Q: The target is the C1q domain of rat complement C1q subcomponent subunit B: KATQKVAFSALRTVNSALRPNQAIRFEKVITNVNDNYEPRSGKFTCKVPGLYYFTYHASSRGNLCVNIVRGRDRDRMQKVLTFCDYAQNTFQVTTGGVVLKLEQEEVVHLQATDKNSLLGVEGANSIFTGFLLFPDMDV

The starting antibody Fv, with heavy (HC) and light (LC) chains each numbered sequentially, is: VH: QVQLVQSGAEVKKPGASVKVSCKASGYTFTDSEINWVRQAPGQGLEWMGDIQIGDGEIQYDKKFQGRVTMTRDTSISTAYMELSRLRSDDTAVYYCARQPQPDSSEPDIQVWGQGTTVTVSS VL: DIQMTQSPSFLSASVGDRVTITCRASQGISNKLAWYQQKPEKAPKRLIYAASKLDSGVPSRFSGSGSGTEFTLTISSLQPEDFATYYCQQDYQFPFTFGQGTKLEIK

This is the structural model for those sequences.
């Protein structure tokens, strides 16, 4: 049976303005095993059903709230959770993570909110990571 | 018919700015990306940046960072590229090119504008 | 930035020949590679995307292969309208860089 390996880590290296509900692009790929992560959109698409871990570390110099969202339809994405950090012109790193059971073709991405003070500076200070913990064994 | 029509040729002096327009028709403008690519005379293709039309997010090649601005006006299905502080080596044909955004259900059809010649000379 | 290097830079061939153009990426880019054809004073036209998928309306004599760092464009039986300059482009991560081009001329 083929070994099922799924993992990605990608950096955001630009300080483009983000709008509420926007998928956050992490465009510089460090790792993309099985190519499930699309850096042009910032979206992970599940090909191997199973349990996945997702985490992010996001640099900010202000208020930042980031949603983790999932779904099959970009118009009906479900907010799984929101992590926030509030600061007044102080550099900080906020992080979030979750284990999700995904079905084939489900999409996961980070989503901007109205608290959108996300940095992408030289040296790549914001990262999105995901990997497969356990595949579903039913074939 | 999917079509991109660009604004006409421009002649500029060093230090000036140019703004090239790219008007789209025949598809859902907001479900697309617009790439800007230039080609100096006798040279190859050079990617300048792209804009995701739906959310307005932009990526620039760092060599143009600080001089280029890419925008769109969804009410008239038009994308714009503005290049400031022009130098003689900015003389080139500037193209816009469309493709569906990565998660679009539309067919993956790429279309290019006809090109806009920008000449920068003193 | 990911550098794309094409080989050869120019190629002289006859109608009916099989020609192959290669493109090497400075790091792995999965299958995120497109091939373009450009004729003089015309905009480029994409022929191949995702390394091997033919664009709509492109003749079947064009094909693409490869993944990772090595990619090829093949024209199985060269036609008069195929004399042009060919470019590869990666769309794996920005900046989405082009190769330097391969000029295909009639022998």
């Amino acid at each position: 049976k083929a070994t099922q390996k799924v993992a990605f880590s990608a950096l955001r290296t630009v300080n483009s303005a983000l709008r509420p509900n926007q998928a956050i692009r992490f465009e510089k790929v460090i790792t993309n095993v099985n190519d499930n992560y699309e850096p042009r959109s910032g979206k992970f698409t599940c090909k191997v059903p199973g349990l996945y871990y997702f985490t992010y570390h996001a640099s900010s110099r202000g208020n930042l709230c980031v949603n983790i969202v999932r779904g099959r339809d970009r118009d009906r994405m479900q907010k799984v959770l929101t992590f926030c950090d509030y600061a007044q012109n102080t550099f900080q790193v906020t992080t979030g993570g979750v284990v999700l059971k995904l079905e084939q073709e489900e999409v996961v991405h980070l989503q901007a909110t109205d608290k959108n003070s996300l940095l992408g500076v030289e040296g790549a200070n914001s990262i999105f990571t995901g990997f497969l913990l356990f595949p579903d064994m039913d074939v | 018919q999917v079509q991109l029509v660009q604004s006409g040729a421009e002649v500029k002096k060093p230090g000036a700015s140019v703004k090239v327009s790219c008007k789209a028709s025949g598809y859902t403008f907001t479900d697309s990306e617009i790439n800007w690519v230039r080609q100096a005379p006798g040279q190859g293709l050079e990617w300048m940046g792209d804009i995701q039309i739906g959310d307005g997010e932009i990526q620039y090649d760092k060599k143009f960072q600080g001089r280029v601005t890419m925008t769109r006006d969804t009410s008239i299905s038009t994308a714009y590229m503005e290049l400031s502080r022009l130098r003689s080596d900015d003389t080139a044909v500037y193209y816009c090119a469309r493709q569906p955004q990565p998660d679009s259900s539309e067919p993956d059809i790429q279309v290019w504008g006809q090109g806009t010649t920008v000449t920068v000379s003193s | 930035d990911i550098q794309m290097t094409q080989s050869p830079s120019f190629l002289s061939a006859s109608v009916g020949d099989r020609v192959t153009i290669t493109c090497r990426a400075s790091q792995g880019i999965s299958n995120k590679l497109a091939w373009y054809q450009q004729k003089p004073e015309k905009a480029p036209k994409r022929l191949i995307y995702a390394a091997s998928k033919l664009d709509s309306g492109v003749p079947s004599r064009f094909s693409g292969s490869g993944s990772g760092t090595e990619f090829t464009l093949t024209i199985s039986s060269l036609q008069p309208e195929d004399f042009a300059t060919y470019y590869c482009q990666q769309d794996y991560q920005f900046p989405f860089t082009f190769g330097q081009g391969t000029k295909l001329e009639i022998k």

A: Every structure and every verdict on binding here comes from a prediction of the interface, not from measurement.

Q: What happens with LC Y92T, in CDR-L3, where the tyrosine rests against target V29?

A: Predicted affinity decreases sharply, and the model cannot place the antibody with confidence. Threonine may be too small to replace the ring's packing surface. The starting design remains the incumbent.

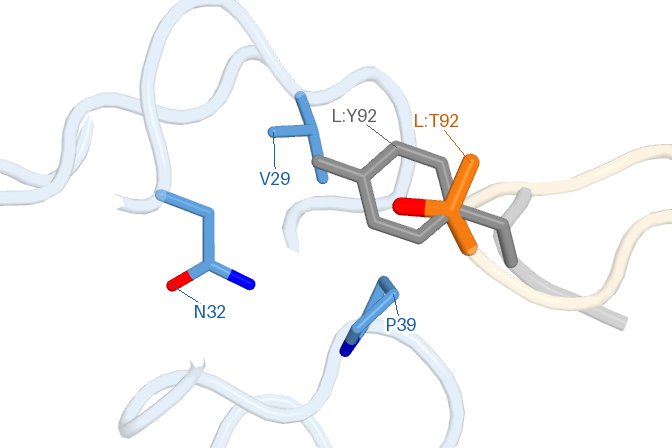
LC Y92T near target V29, N32 and P39, with the old side chain gray, the new one orange and target residues blue. These views use one predicted model apiece and draw its polar contacts as dashes; the text goes by what most predictions agree on, which may be fewer bonds.

Q: Next door, LC Q93 hydrogen-bonds to the backbone of target V29. How does LC Q93E fare?

A: It is strongly disfavored by the calculation, and no reliable pose emerges. Glutamate has glutamine's shape but adds a charge and cannot donate a hydrogen bond, which this backbone contact may require.

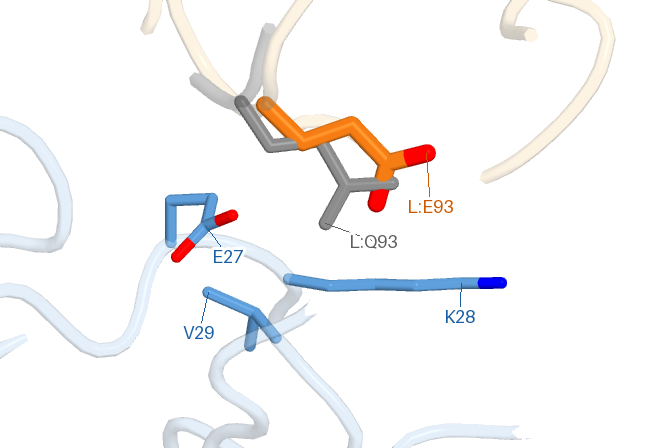
LC Q93E, laid onto the earlier design's pose, with target E27, K28 and V29.

Q: In CDR-H2, HC Q52 lies against target R25. What about HC Q52N?

A: Predicted binding is stronger, and this design becomes the incumbent. Asparagine still touches target R25. Elsewhere, HC E57 gains a hydrogen bond to target S16 and the HC P100 backbone gains one to target R40, while LC D91 loses its salt bridge to that arginine. The shorter amide may let the heavy-chain loops settle more comfortably.

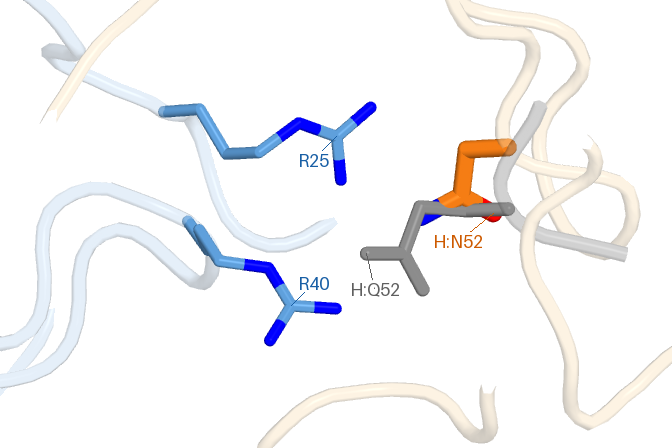
HC Q52N with target R25 and R40.

Q: LC F94 in CDR-L3 leans on target E27. What does LC F94N do?

A: The design is less likely to bind than the incumbent, by the model. Asparagine makes no consistent contact with the target, which suggests that a small polar group cannot span the space the ring fills.

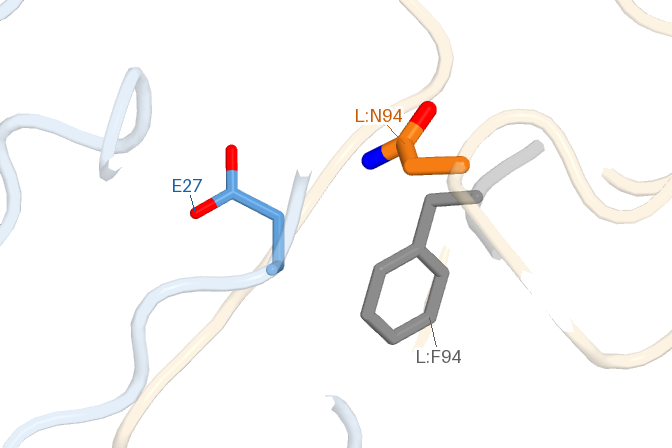
LC F94N beside target E27.

Q: Back at the tyrosine that meets target V29, how does LC Y92L compare?

A: Predicted binding is much weaker, with no dependable docking arrangement. Since both threonine and leucine fall short, hydrophobicity alone seems insufficient. The position may need tyrosine's flat ring, its hydroxyl or both.

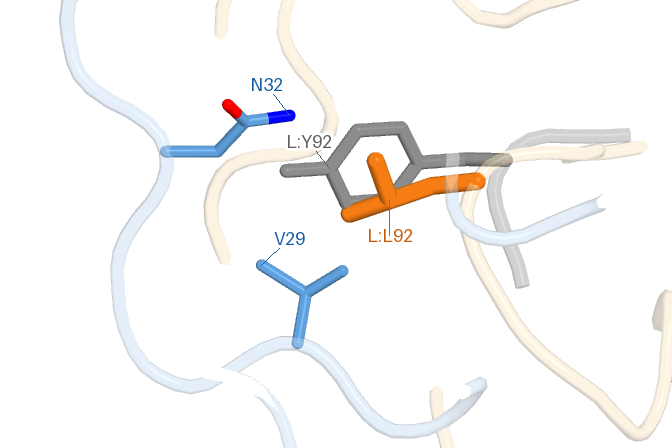
LC Y92L with target V29 and N32.

Q: HC E33 in CDR-H1 forms a salt bridge with target R40. What follows from HC E33W?

A: The mutation is computed to be highly unfavorable, and the binding mode becomes uncertain. Tryptophan removes the arginine's charge partner and adds considerable bulk, either of which could be responsible. The incumbent still carries only HC Q52N.

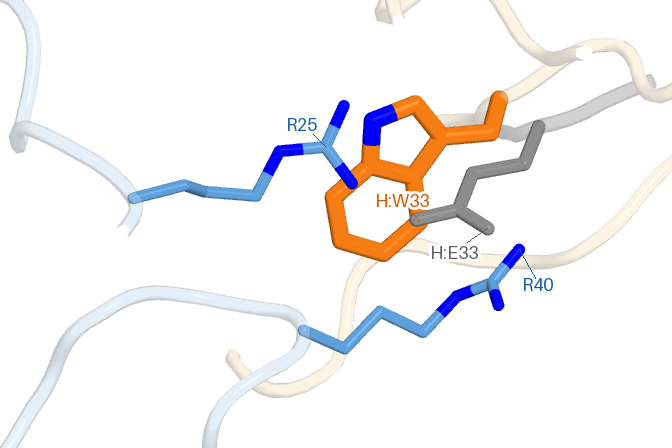
HC E33W near target R25 and R40.

Q: And LC F94W, replacing the phenylalanine against target E27?

A: Predicted affinity increases, so it joins HC Q52N in the incumbent. Tryptophan keeps the contact with target E27 and also reaches target R40. The salt bridge from LC D91 to that arginine returns, although HC N52 loses touch with target R25. The broader ring probably helps by covering more of these long, charged side chains.

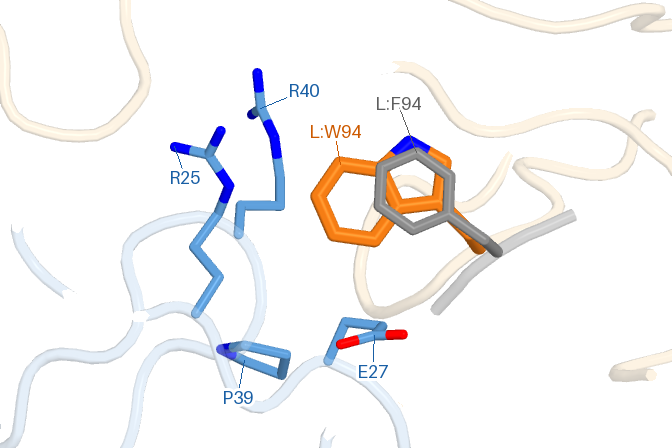
LC F94W among target R25, E27, P39 and R40.

Q: In this incumbent, HC P100 in CDR-H3 only grazes target R40. What is the effect of HC P100L?

A: It is favored by the calculation and is carried forward with the other two mutations. The leucine hydrogen-bonds to target R40 through its backbone. The benefit may therefore come from releasing proline's constraint on the loop, more than from any packing by the new side chain.

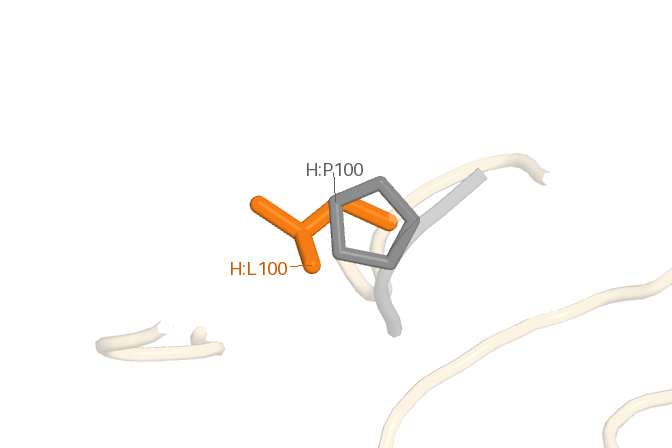
HC P100L, with no target residue close enough to be drawn.

Q: LC F96 in CDR-L3 sits against target R40. How does LC F96E turn out?

A: Predicted affinity decreases steeply, so phenylalanine stays. The glutamate does form a salt bridge with target R40. Meanwhile, HC D55 shifts from target Q22 to target R19, and HC E57 loses its hydrogen bond to target Q22. The arginine already has an acidic partner in HC E33, so another acid plausibly cannot repay the loss of aromatic packing.

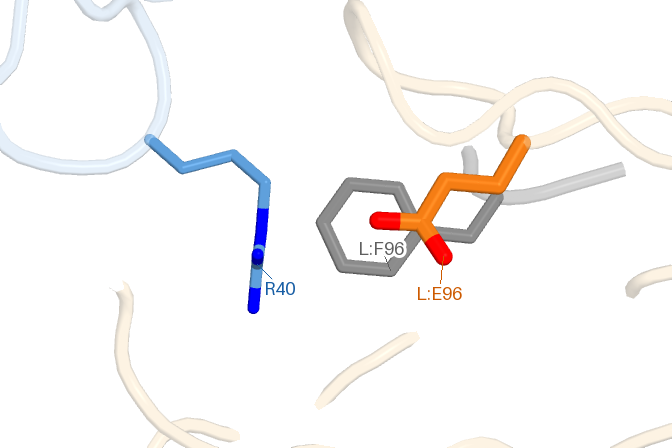
LC F96E beside target R40.

Q: In CDR-L1, LC S30 touches target D35 and hydrogen-bonds to it. What about LC S30Y?

A: Predicted binding is weaker than the incumbent's. Tyrosine still contacts target D35, but its hydrogen bond goes to the backbone of target N32. LC K32 switches its salt bridge from target E38 to target D35. Near target E27, HC Q59 loses a hydrogen bond, though a close approach by the like-charged HC E57 also disappears. The larger residue may unsettle a polar network that serine fits.

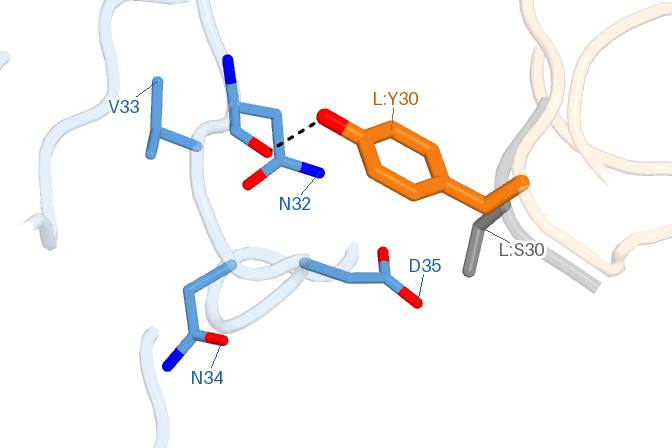
LC S30Y with target N32, V33, N34 and D35.

Q: LC W94 now lies against target R25, E27 and R40. What does LC W94L give?

A: By the model, that design is far less likely to bind, and it has no trustworthy pose. Taken with the phenylalanine and asparagine results, this suggests that the site rewards a broad aromatic face, which a branched aliphatic group cannot supply.

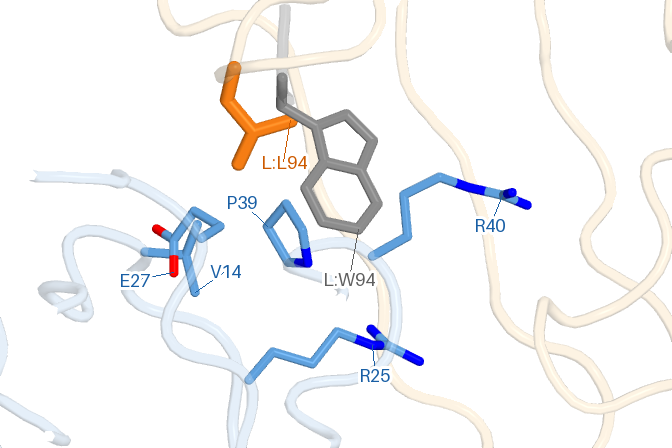
LC W94L among target V14, R25, E27, P39 and R40.

Q: How about LC Q93N, at the glutamine bonded to the backbone of target V29?

A: The calculation strongly disfavors it. Asparagine preserves the hydrogen bond, but its neighbors change. LC Y92 loses a hydrogen bond to target N32 and its contact with target P39, while LC W94 trades target R25 for target P39. Keeping the bond with a shorter side chain may pull the loop's aromatic residues out of position.

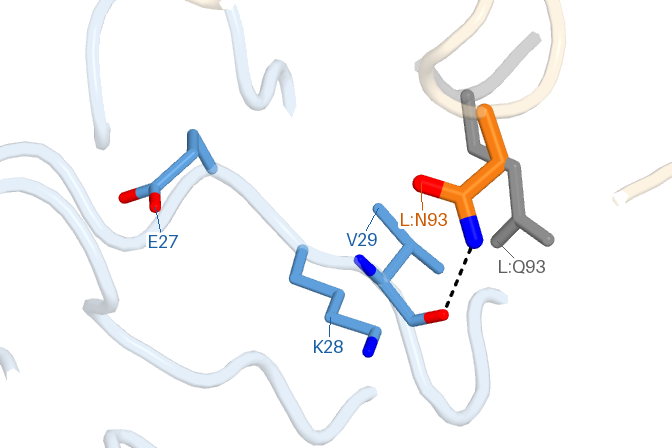
LC Q93N, with the old binder laid onto the new pose, near target E27, K28 and V29.

Q: LC D91 in CDR-L3 makes only marginal contact with target R40 in the incumbent. What happens with LC D91E?

A: It is computed to be unfavorable. The longer acid still only brushes the arginine. LC Y92 loses contact with target P39, and HC Q59 loses its hydrogen bond to target E27, although HC E57 no longer crowds that acid. The contacts at the mutated position do not explain the result.

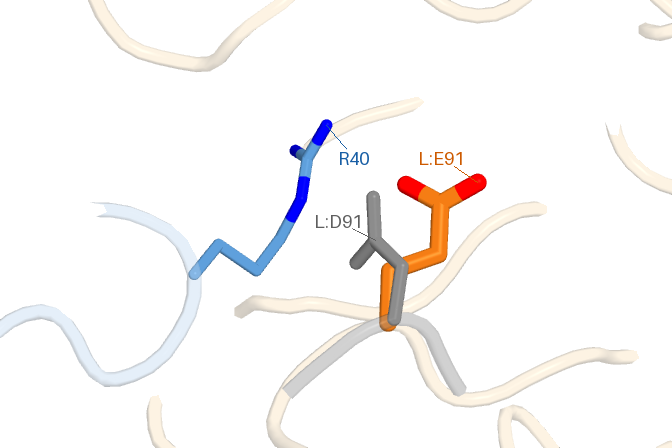
LC D91E beside target R40.

Q: Returning to the glutamate that salt-bridges target R40, what does HC E33R do?

A: Predicted binding is far weaker, and the model finds no convincing placement. The mutation puts a positive charge beside the target's arginine, so repulsion is a likely cause. Both tryptophan and arginine remove the acid and add bulk, which points to a need for a compact, negative partner.

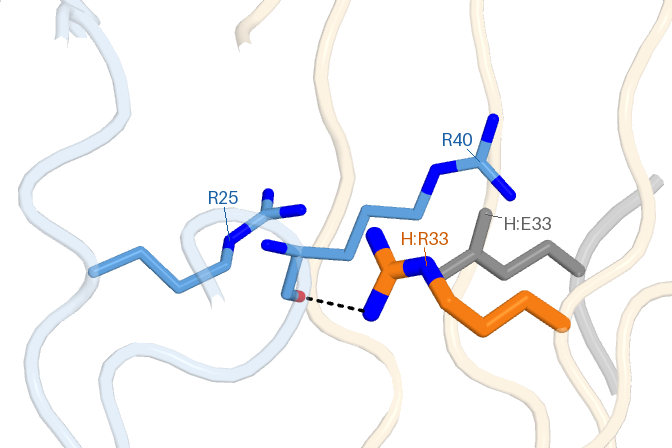
HC E33R near target R25 and R40.

Q: HC Q101 in CDR-H3 has only a glancing contact with target R40. How does HC Q101W fare?

A: There is a large decrease in predicted affinity, and the incumbent stands. With no reliable pose, contacts cannot explain the loss. Tryptophan might crowd the interface or reshape the loop.

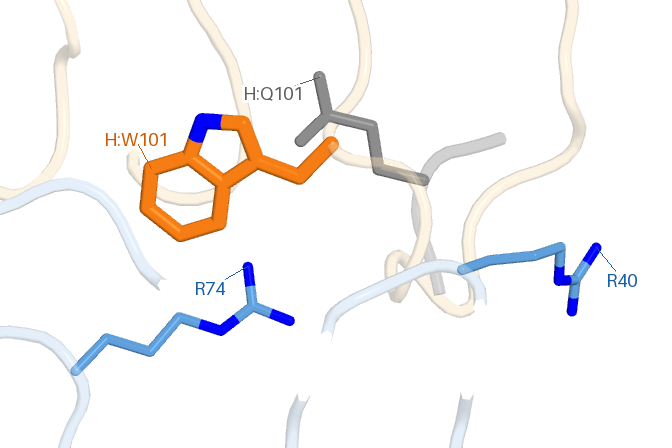
HC Q101W with target R40 and R74.

Q: Which design comes out best overall?

A: The one carrying HC Q52N, HC P100L and LC F94W. Its predicted binding is much stronger than the starting design's, though confidence in the modelled interface is only moderate.

Its sequence is: VH: QVQLVQSGAEVKKPGASVKVSCKASGYTFTDSEINWVRQAPGQGLEWMGDINIGDGEIQYDKKFQGRVTMTRDTSISTAYMELSRLRSDDTAVYYCARQLQPDSSEPDIQVWGQGTTVTVSS VL: DIQMTQSPSFLSASVGDRVTITCRASQGISNKLAWYQQKPEKAPKRLIYAASKLDSGVPSRFSGSGSGTEFTLTISSLQPEDFATYYCQQDYQWPFTFGQGTKLEIK

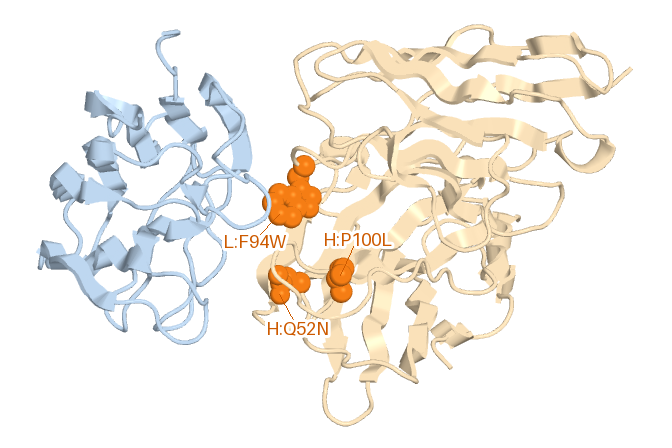
The whole final complex, with the target pale blue, the binder pale orange and the side chains of HC Q52N, HC P100L and LC F94W as orange spheres.

Q: What does this target want from a binder?

A: The predictions favor surrounding target R40 with mixed chemistry: an acid at HC 33, aromatic rings at LC 94 and LC 96, and a backbone hydrogen bond from HC 100, where leucine beats proline. Tryptophan is the best residue tried at LC 94, where it also covers target R25 and E27.

Along target V29, they favor tyrosine at LC 92 and glutamine at LC 93. Smaller polar residues are preferred at HC 52 and LC 30, namely asparagine and serine. The modelled interface also pairs HC D55 with target R25, HC E57 with target R12 and R25, HC D103 with target K43, and LC K32 with target E38, although no mutation tests those positions.

The predictions argue against removing the CDR-L3 aromatics, replacing the acid at HC 33, or adding large rings at LC 30 and HC 101. Even conservative changes at LC 91 and LC 93 are disfavored, and a new salt bridge at LC 96 does not make up for the ring it replaces.